# Tuning a minibinder against an Fe-S metabolism associated domain protein

The starting design is a 66-residue minibinder that lays a three-stranded sheet across the target's helices, with its own first helix and adjoining loop along one edge. The target is an Fe-S metabolism associated domain protein from Micavibrio aeruginosavorus.

Starting binder: EPVMSPEEIEKEFPNVFYIERDGIITFVVTHRPEDSGELIIYFIRIPANDEDGRRQFVEWLRRLFQ

Target: MSETTLDDLIGSFSLFDDWEDKYRYIIDLGRRVPVMDPALKVDEHFVKGCTSKVWMIAGWRDGRFHFEADSDAQIIRGLIYILMLAYEGKDRAGVESVDIQQIFSDLELDQHLSPNRRNGFFAMVEKIMALARLGDA

Co-folded model of the target and the binder:
């Protein structure tokens, strides 16, 4: 099965002529995010700083970072997929080397998200990095 | 009756977000009908100073998501 890379996603995103099609694309990416087990959708797993509900758990296995996230907002699920392409399965050096600001800029998200959604994106990034630090085994 | 700001609308309706450009607010609304239908995306454009239009939009959202 062919896997979507972040570079493939950025390339596909750049082919859309207008921002409505860009939004449709991001929202559609959310279909690829697995629905999190409802038992894990508890307050302890909330991402602070998001106006919608976002749950995230993560850990290290065999030196590779793994996380799961879900949201009640479809645009946020699309953003979660982008974060999965950026961070999932990376070793520690890989996680630390992700230039999330550059990715955000390459996807033109600075022009196409309201302040609430932009803040939510970076709150998720902060949570990812915090969880990656906790699991340093 | 006070009309909700775009920011307040985003907070109340998690499947709504907005962008304001050049005096126009575009609301993006996602909705999946309860019967497991396709995800529907609406783009609703309302002038930023049209409070009656925004009030009607909120009423429509409440019916859509009830």
């Amino acid at each position: 099965m062919s896997e979507t890379t972040l570079d493939d996603l950025i390339g596909s995103f750049s082919l859309f002529d207008d921002w409505e099609d860009k939004y449709r694309y991001i929202i559609d990416l959310g279909r690829r995010v697995p629905v999190m087990d409802p038992a894990l959708k508890v307050d302890e797993h909330f991402v602070k700083g998001c106006t919608s509900k976002v749950w995230m758990i993560a850990g290290w296995r065999d030196g590779r970072f793994h996380f799961e996230a879900d949201s009640d907002a479809q645009i946020i699920r699309g953003l979660i997929y982008i974060l999965m392409l950026a961070y999932e399965g990376k070793d520690r050096a890989g996680v630390e080397s992700v230039d999330i600001q550059q990715i955000f800029s390459d996807l033109e998200l600075d022009q196409h998200l309201s302040p609430n959604r932009r803040n939510g994106f970076f709150a998720m990034v902060e949570k990812i990095m915090a969880l990656a630090r906790l699991g340093d085994a | 009756e006070p009309v909700m700001s775009p920011e307040e609308i985003e907070k109340e309706f998690p499947n709504v977000f907005y962008i304001e450009r050049d005096g126009i607010i575009t609301f993006v609304v996602t909705h999946r009908p309860e019967d497991s239908g396709e995800l529907i995306i609406y783009f609703i454009r309302i002038p930023a100073n049209d409070e009656d239009g925004r009030r009607q939009f909120v009423e429509w959202l409440r019916r859509l998501f009830q």

All structures and binding outcomes here are computer predictions, with nothing measured. Binder residues go by position, while labels such as Y23 always mean target residues. Each trial builds on the current lead, initially the starting design, and is compared with it.

## The sheet face and neighboring contacts

Trial 1 swaps P to G at position 14, F to Y at 17 and T to V at 26. The proline rests on D72 with its backbone hydrogen-bonded to R117, the phenylalanine meets Y23, I75 and R117, and the threonine touches W19. Computed binding goes down, and no reliable pose emerges. Glycine may loosen the loop, though any of the swaps could be responsible.

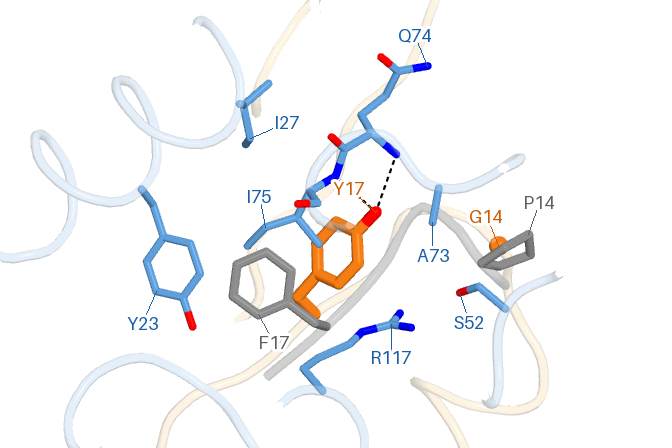
F to Y at 17 and P to G at 14 near Y23, I75 and R117, with old side chains gray, new ones orange and target residues blue. Only one of the repeated predictions is pictured each time, with dashes for its possible hydrogen bonds; some don't hold up in repeat predictions, and the text doesn't count them.

Trial 2 changes E to M at position 10, which hydrogen-bonds to S114 and N116, and F to Y at 43, which lies against W19, E20, Y23 and R24. Computed binding drops sharply, leaving the pose uncertain. Methionine lacks glutamate's polar tip, and the added hydroxyl may fit poorly.

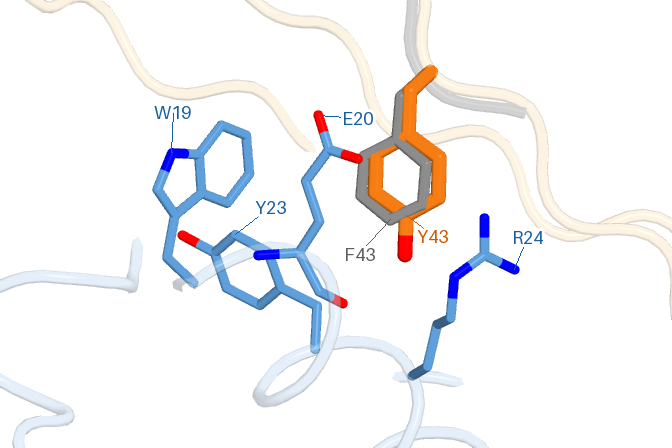
F to Y at 43, overlaid on the earlier pose, with W19, E20, Y23 and R24.

Trial 3 combines P to I at position 14, beside D72, I to V at 41, against R24 and I27, and F to H at 43, by Y23. This is expected to hurt badly, and the binder finds no convincing placement. The smaller valine and more polar histidine plausibly weaken the sheet's packing.

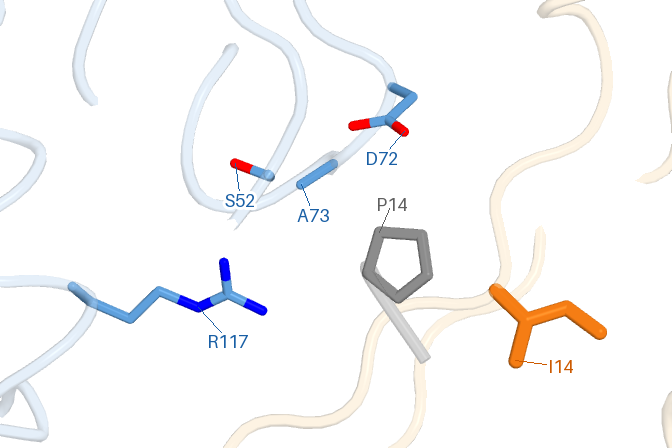
P to I at 14, overlaid on the earlier pose, near D72 and R117.

Trial 4 makes T to Y at position 26, which touches W19, and T to L at 30, which touches I27 and Q74. Computed binding falls, again without a dependable pose. Both swaps add bulk and remove the beta branching that strands favor, so either might matter.

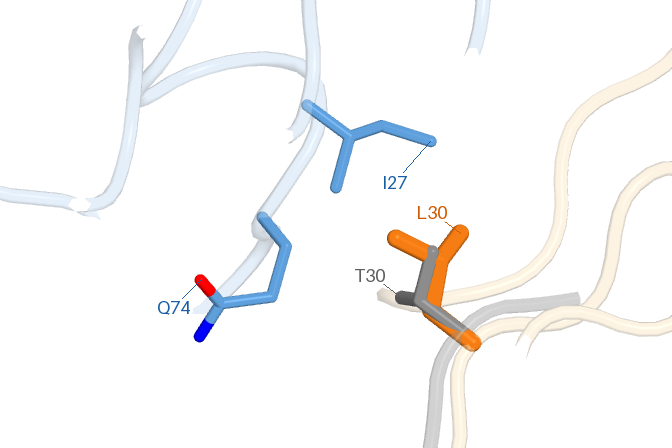
T to L at 30, with I27 and Q74.

Trial 5 pairs I to F at position 41, on R24 and I27, with R to I at 45, salt-bridged to E20. Computed binding goes far down and the placement is unresolved. The ring may crowd its site, and isoleucine cannot pair with an acid.

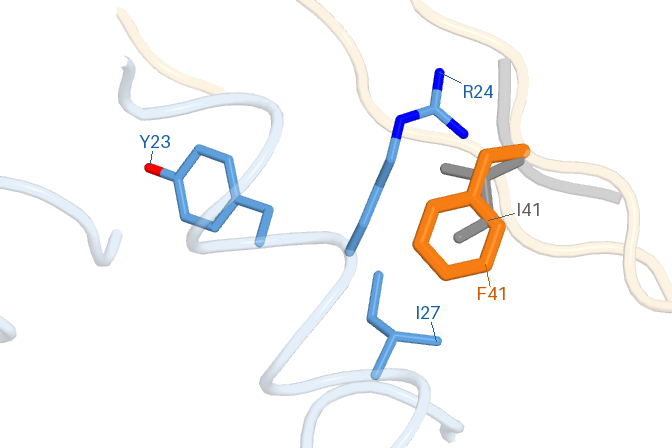
I to F at 41, overlaid on the earlier pose, among Y23, R24 and I27.

## The first strand and the E20 contact

Trial 6 swaps N to H at position 15, which hydrogen-bonds to the backbone of D72 and Q74, and F to M at 17, on Y23, I75 and R117. Computed binding holds steady, so the lead stays. Histidine only grazes D72, but methionine keeps the ring's partners and adds L113, while binder arginine 21 bonds to H112. Gains may offset losses.

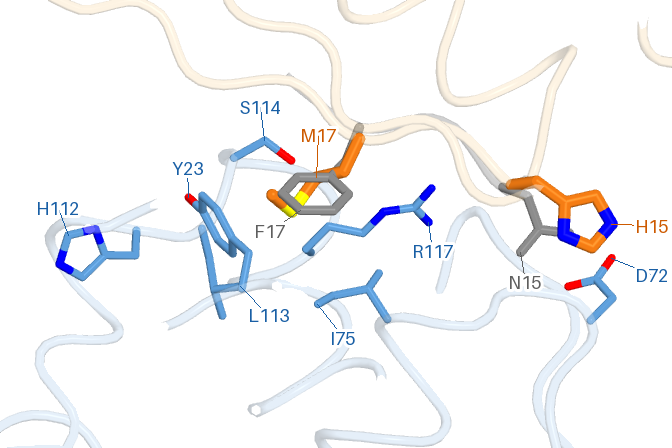
F to M at 17 and N to H at 15, with Y23, D72, I75 and R117.

Trial 7 tries F to I at position 17, in that same site, and I to M at 19, which contacts Y23, H112 and L113. Computed binding hardly moves. Isoleucine retains the ring's contacts and methionine shifts to W19, while position 43 loses Y23 and binder arginine 32 nears the like-charged R31. Position 17 apparently needs no aromatic ring.

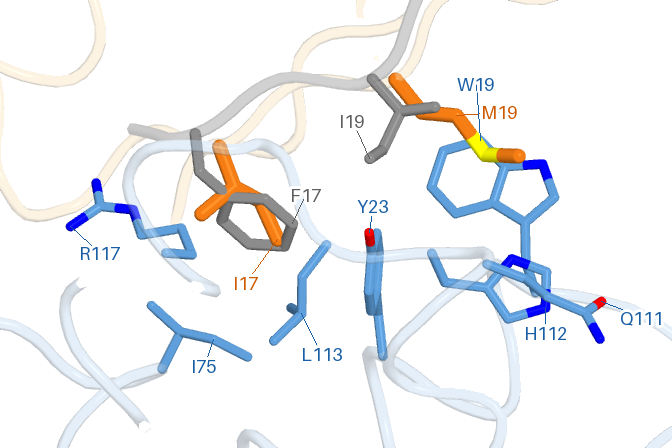
F to I at 17 and I to M at 19, near W19, Y23, I75 and L113.

Trial 8 makes F to L at position 17, on Y23, I75 and R117, and R to K at 45, the partner of E20. No real change in binding is predicted. Leucine loses R117, position 43 loses Y23, and position 28 gains W19. Lysine keeps the salt bridge, so either positive side chain seems to serve.

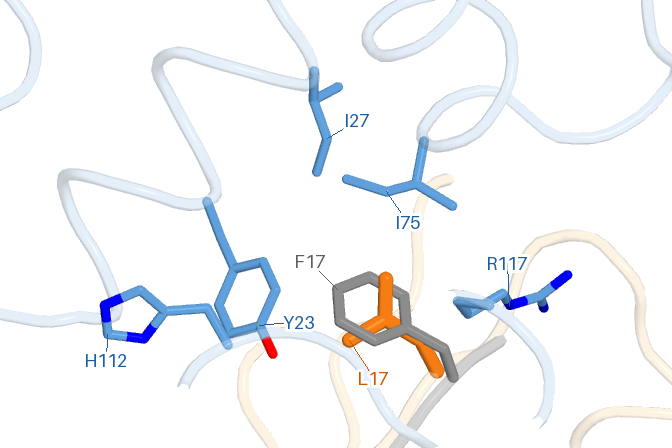
F to L at 17, with Y23, I75 and R117.

Trial 9 changes R to N at position 21, which brushes W19, Q111 and H112, and R to Y at 45, paired with E20. Computed binding stays level, and the starting design remains the lead. Asparagine makes no lasting contact, while tyrosine hydrogen-bonds to E20, suggesting that a neutral donor can replace the charge.

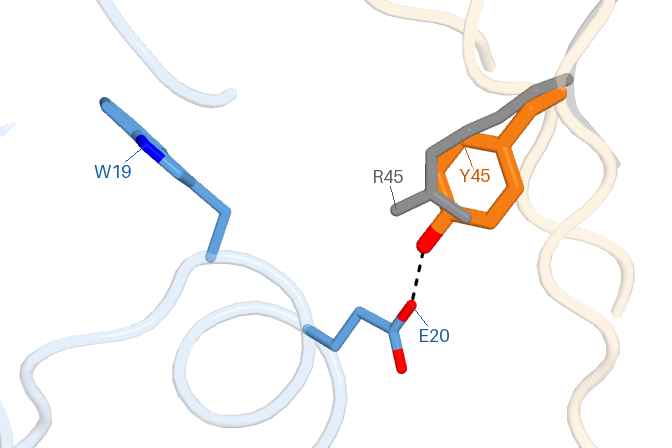
R to Y at 45, beside W19 and E20.

## Around I27, R31 and the sheet's margins

Trial 10 swaps T to V at position 30, on I27 and Q74, and R to E at 32, which has no stable target contact. Computed binding goes up, and both swaps enter the current lead. Valine keeps the same partners and glutamate stays free, while R31 gains a backbone hydrogen bond from position 37 and packing from 39. Valine offers threonine's shape with a greasier surface for I27, and the charge reversal may ease repulsion near R31. Their shares cannot be separated.

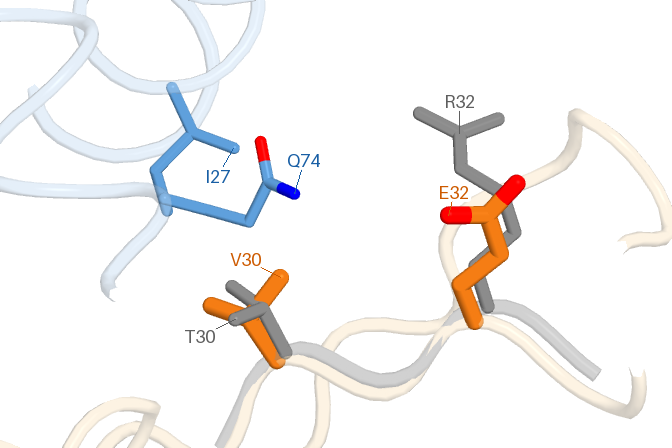
T to V at 30 and R to E at 32, with I27 and Q74.

Trial 11 makes V to I at position 28, against Y23, and L to D at 39, against R31 and Q74. Computed binding plunges. Isoleucine still meets Y23, aspartate forms a salt bridge with R31, and position 10 forms one with R117. Those charge pairs may not repay the loss of leucine's packing.

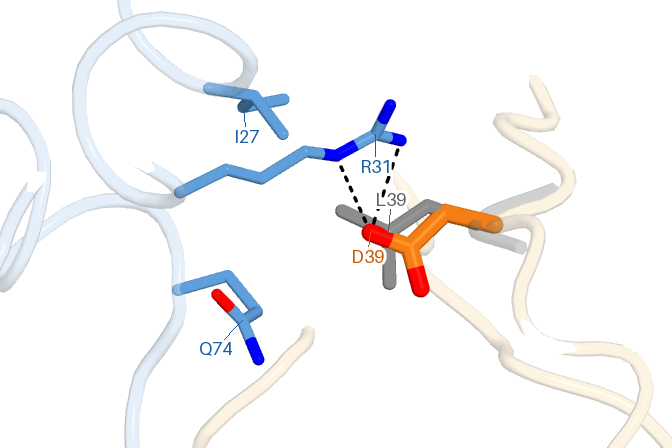
L to D at 39, near I27, R31 and Q74.

Trial 12 combines V to K at position 16, whose backbone bonds to R117, with R to K at 45, paired with E20. The pair is expected to hurt considerably. Both interactions survive, and new ones form with W19 and R117, but position 15 loses its bond to D72. Since lysine at 45 was tolerated earlier, suspicion falls on position 16, where valine may steady the strand.

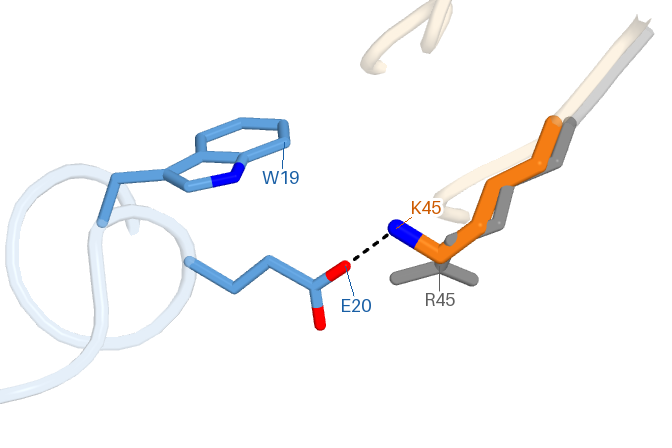
R to K at 45, with W19 and E20.

## The first helix, the loops and the sheet

Trial 13 swaps E to S at position 7, whose backbone bonds to N116, and E to R at 38, which skims R31. Computed binding rises, and both swaps are carried forward. Serine keeps the backbone bond and adds a side-chain bond to N116, while arginine makes no steady contact. That extra bond is a plausible, unisolated cause.

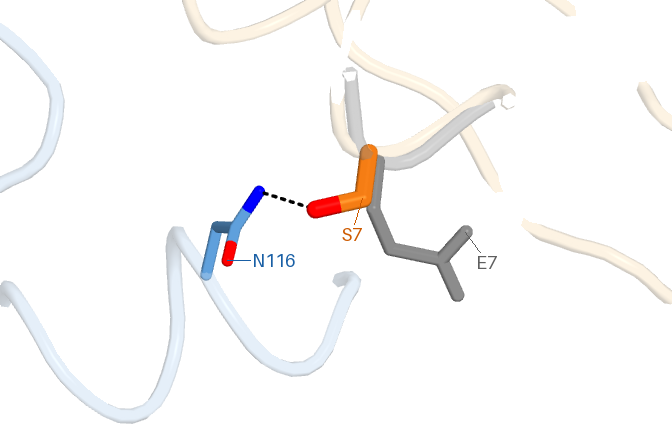
E to S at 7, beside N116.

Trial 14 makes I to V at position 19, on H112 and L113, I to S at 41, on R24 and I27, and F to D at 43, on E20, Y23 and R24. Computed binding falls steeply, with no trustworthy pose. The swaps strip away hydrophobic surface and probably put an acid near E20.

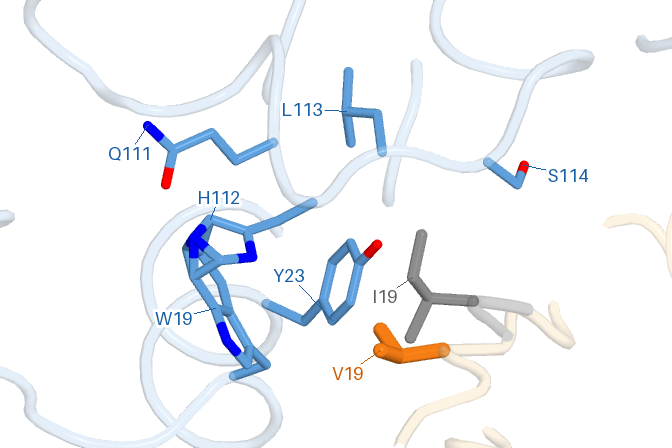
I to V at 19, near W19, H112 and L113.

Trial 15 changes F to T at position 17, now touching Y23, I27, I75 and R117, plus D to N at 22 and R to K at 45, neither steadily contacting the target in this lead. The set is expected to help, and becomes the current lead. Threonine keeps Y23 and I75, asparagine stays unengaged, lysine restores the E20 salt bridge, and position 10 settles against R117. The smaller threonine may free R117 for that contact, though the restored bridge could matter too.

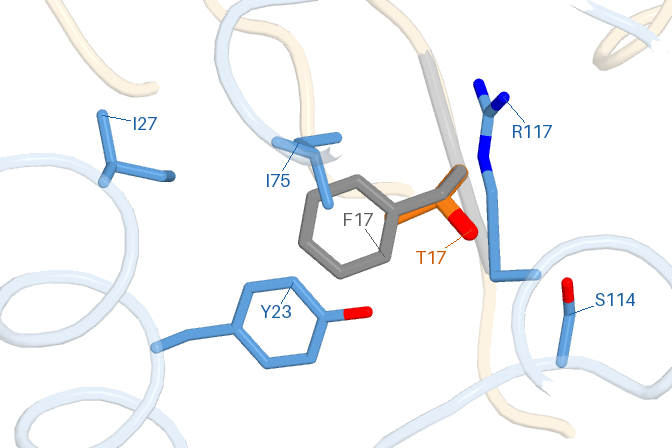
F to T at 17, among Y23, I27, I75 and R117.

Trial 16 tries P to F at position 14, on D72, T to W at 17, on Y23 and I75, and G to S at 37, backbone-bonded to R31. Computed binding goes down heavily. Phenylalanine adds A73, tryptophan adds I27 and R117, and serine keeps its bond, but position 10 loses both its packing and salt bridge with R117. The large rings may displace that arginine.

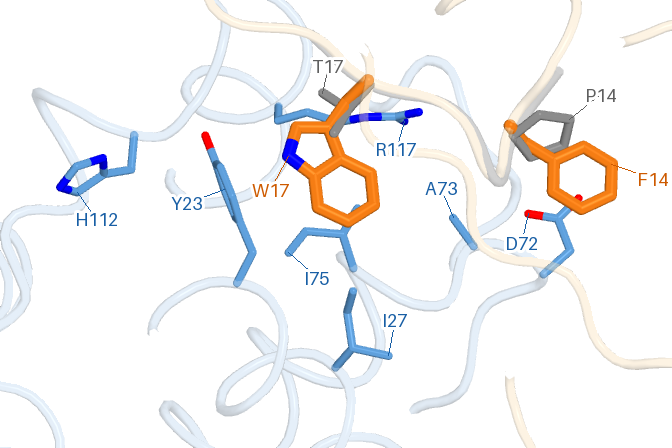
T to W at 17 and P to F at 14, near Y23, D72, I75 and R117.

Trial 17 swaps S to D at position 7, bonded to N116, E to L at 10, engaging S114, N116 and R117, and L to F at 39, on R31 and Q74. A large loss of binding is predicted. Aspartate only brushes N116, leucine merely leans on R117, and phenylalanine adds I27. Losing the helix's polar network likely outweighs the added packing.

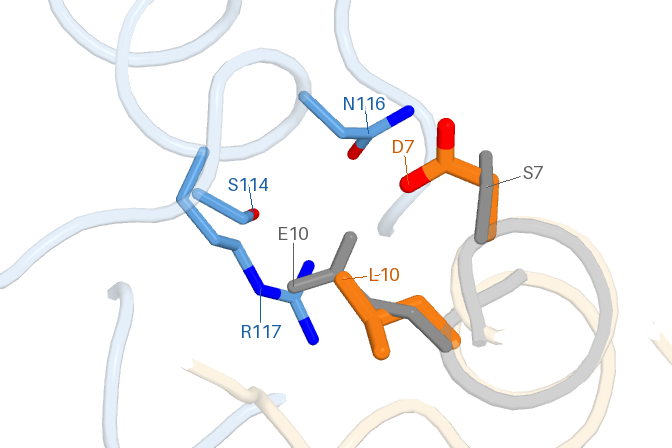
E to L at 10 and S to D at 7, with S114, N116 and R117.

Trial 18 pairs P to L at position 14, on D72 and backbone-bonded to R117, with T to I at 17, on Y23 and I75. Computed binding declines sharply. Leucine adds S52 and isoleucine adds R117, but positions 7 and 10 lose their N116 bonds, and the R117 salt bridge disappears. Isoleucine at 17 was tolerated in an earlier background, so the proline may be what aligns the helix.

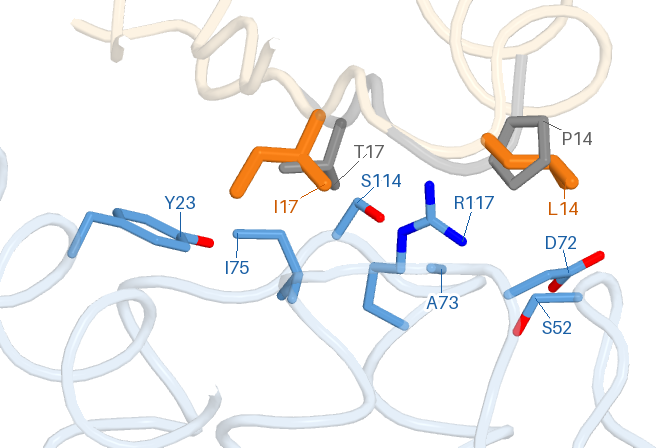
P to L at 14 and T to I at 17, near S52, D72, I75 and R117.

## What the target wants

The best design comes from trial 15, with a confidently modelled interface and far better computed binding than the start. It carries S at 7, T at 17, N at 22, V at 30, E at 32, R at 38 and K at 45.

Final binder: EPVMSPSEIEKEFPNVTYIERNGIITFVVVHEPEDSGRLIIYFIKIPANDEDGRRQFVEWLRRLFQ

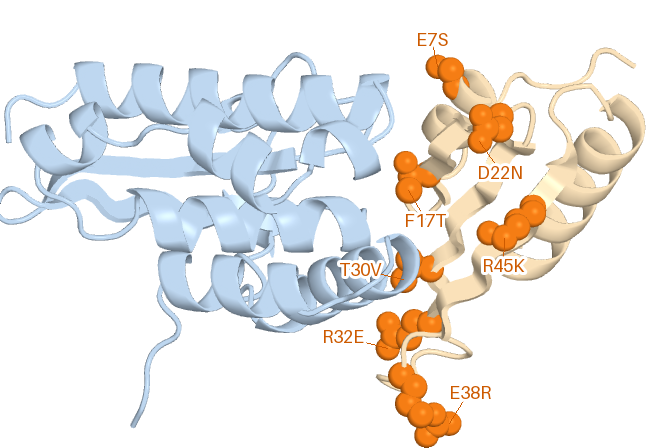
The final complex, with the target pale blue, the binder pale orange and changed side chains as orange spheres.

The predictions favor a hydrophobic sheet face with polar anchors at its edges, although swaps always came in groups, so single-position preferences are inferences. On the face, they favor F at 43 and I at 41 over the W19 to I27 stretch, V at 30 against I27, and L at 39 on R31 and Q74. Position 17 accepts several side chains, with small threonine in the best design.

At the edges, they favor S at 7 and E at 10 for S114, N116 and R117, supported by P at 14 and V at 16. Position 45 suits a positive charge or hydrogen-bond donor for E20.

They argue against replacing the proline, putting acids at 39 or 43, and adding bulk at the expense of the helix's polar bonds.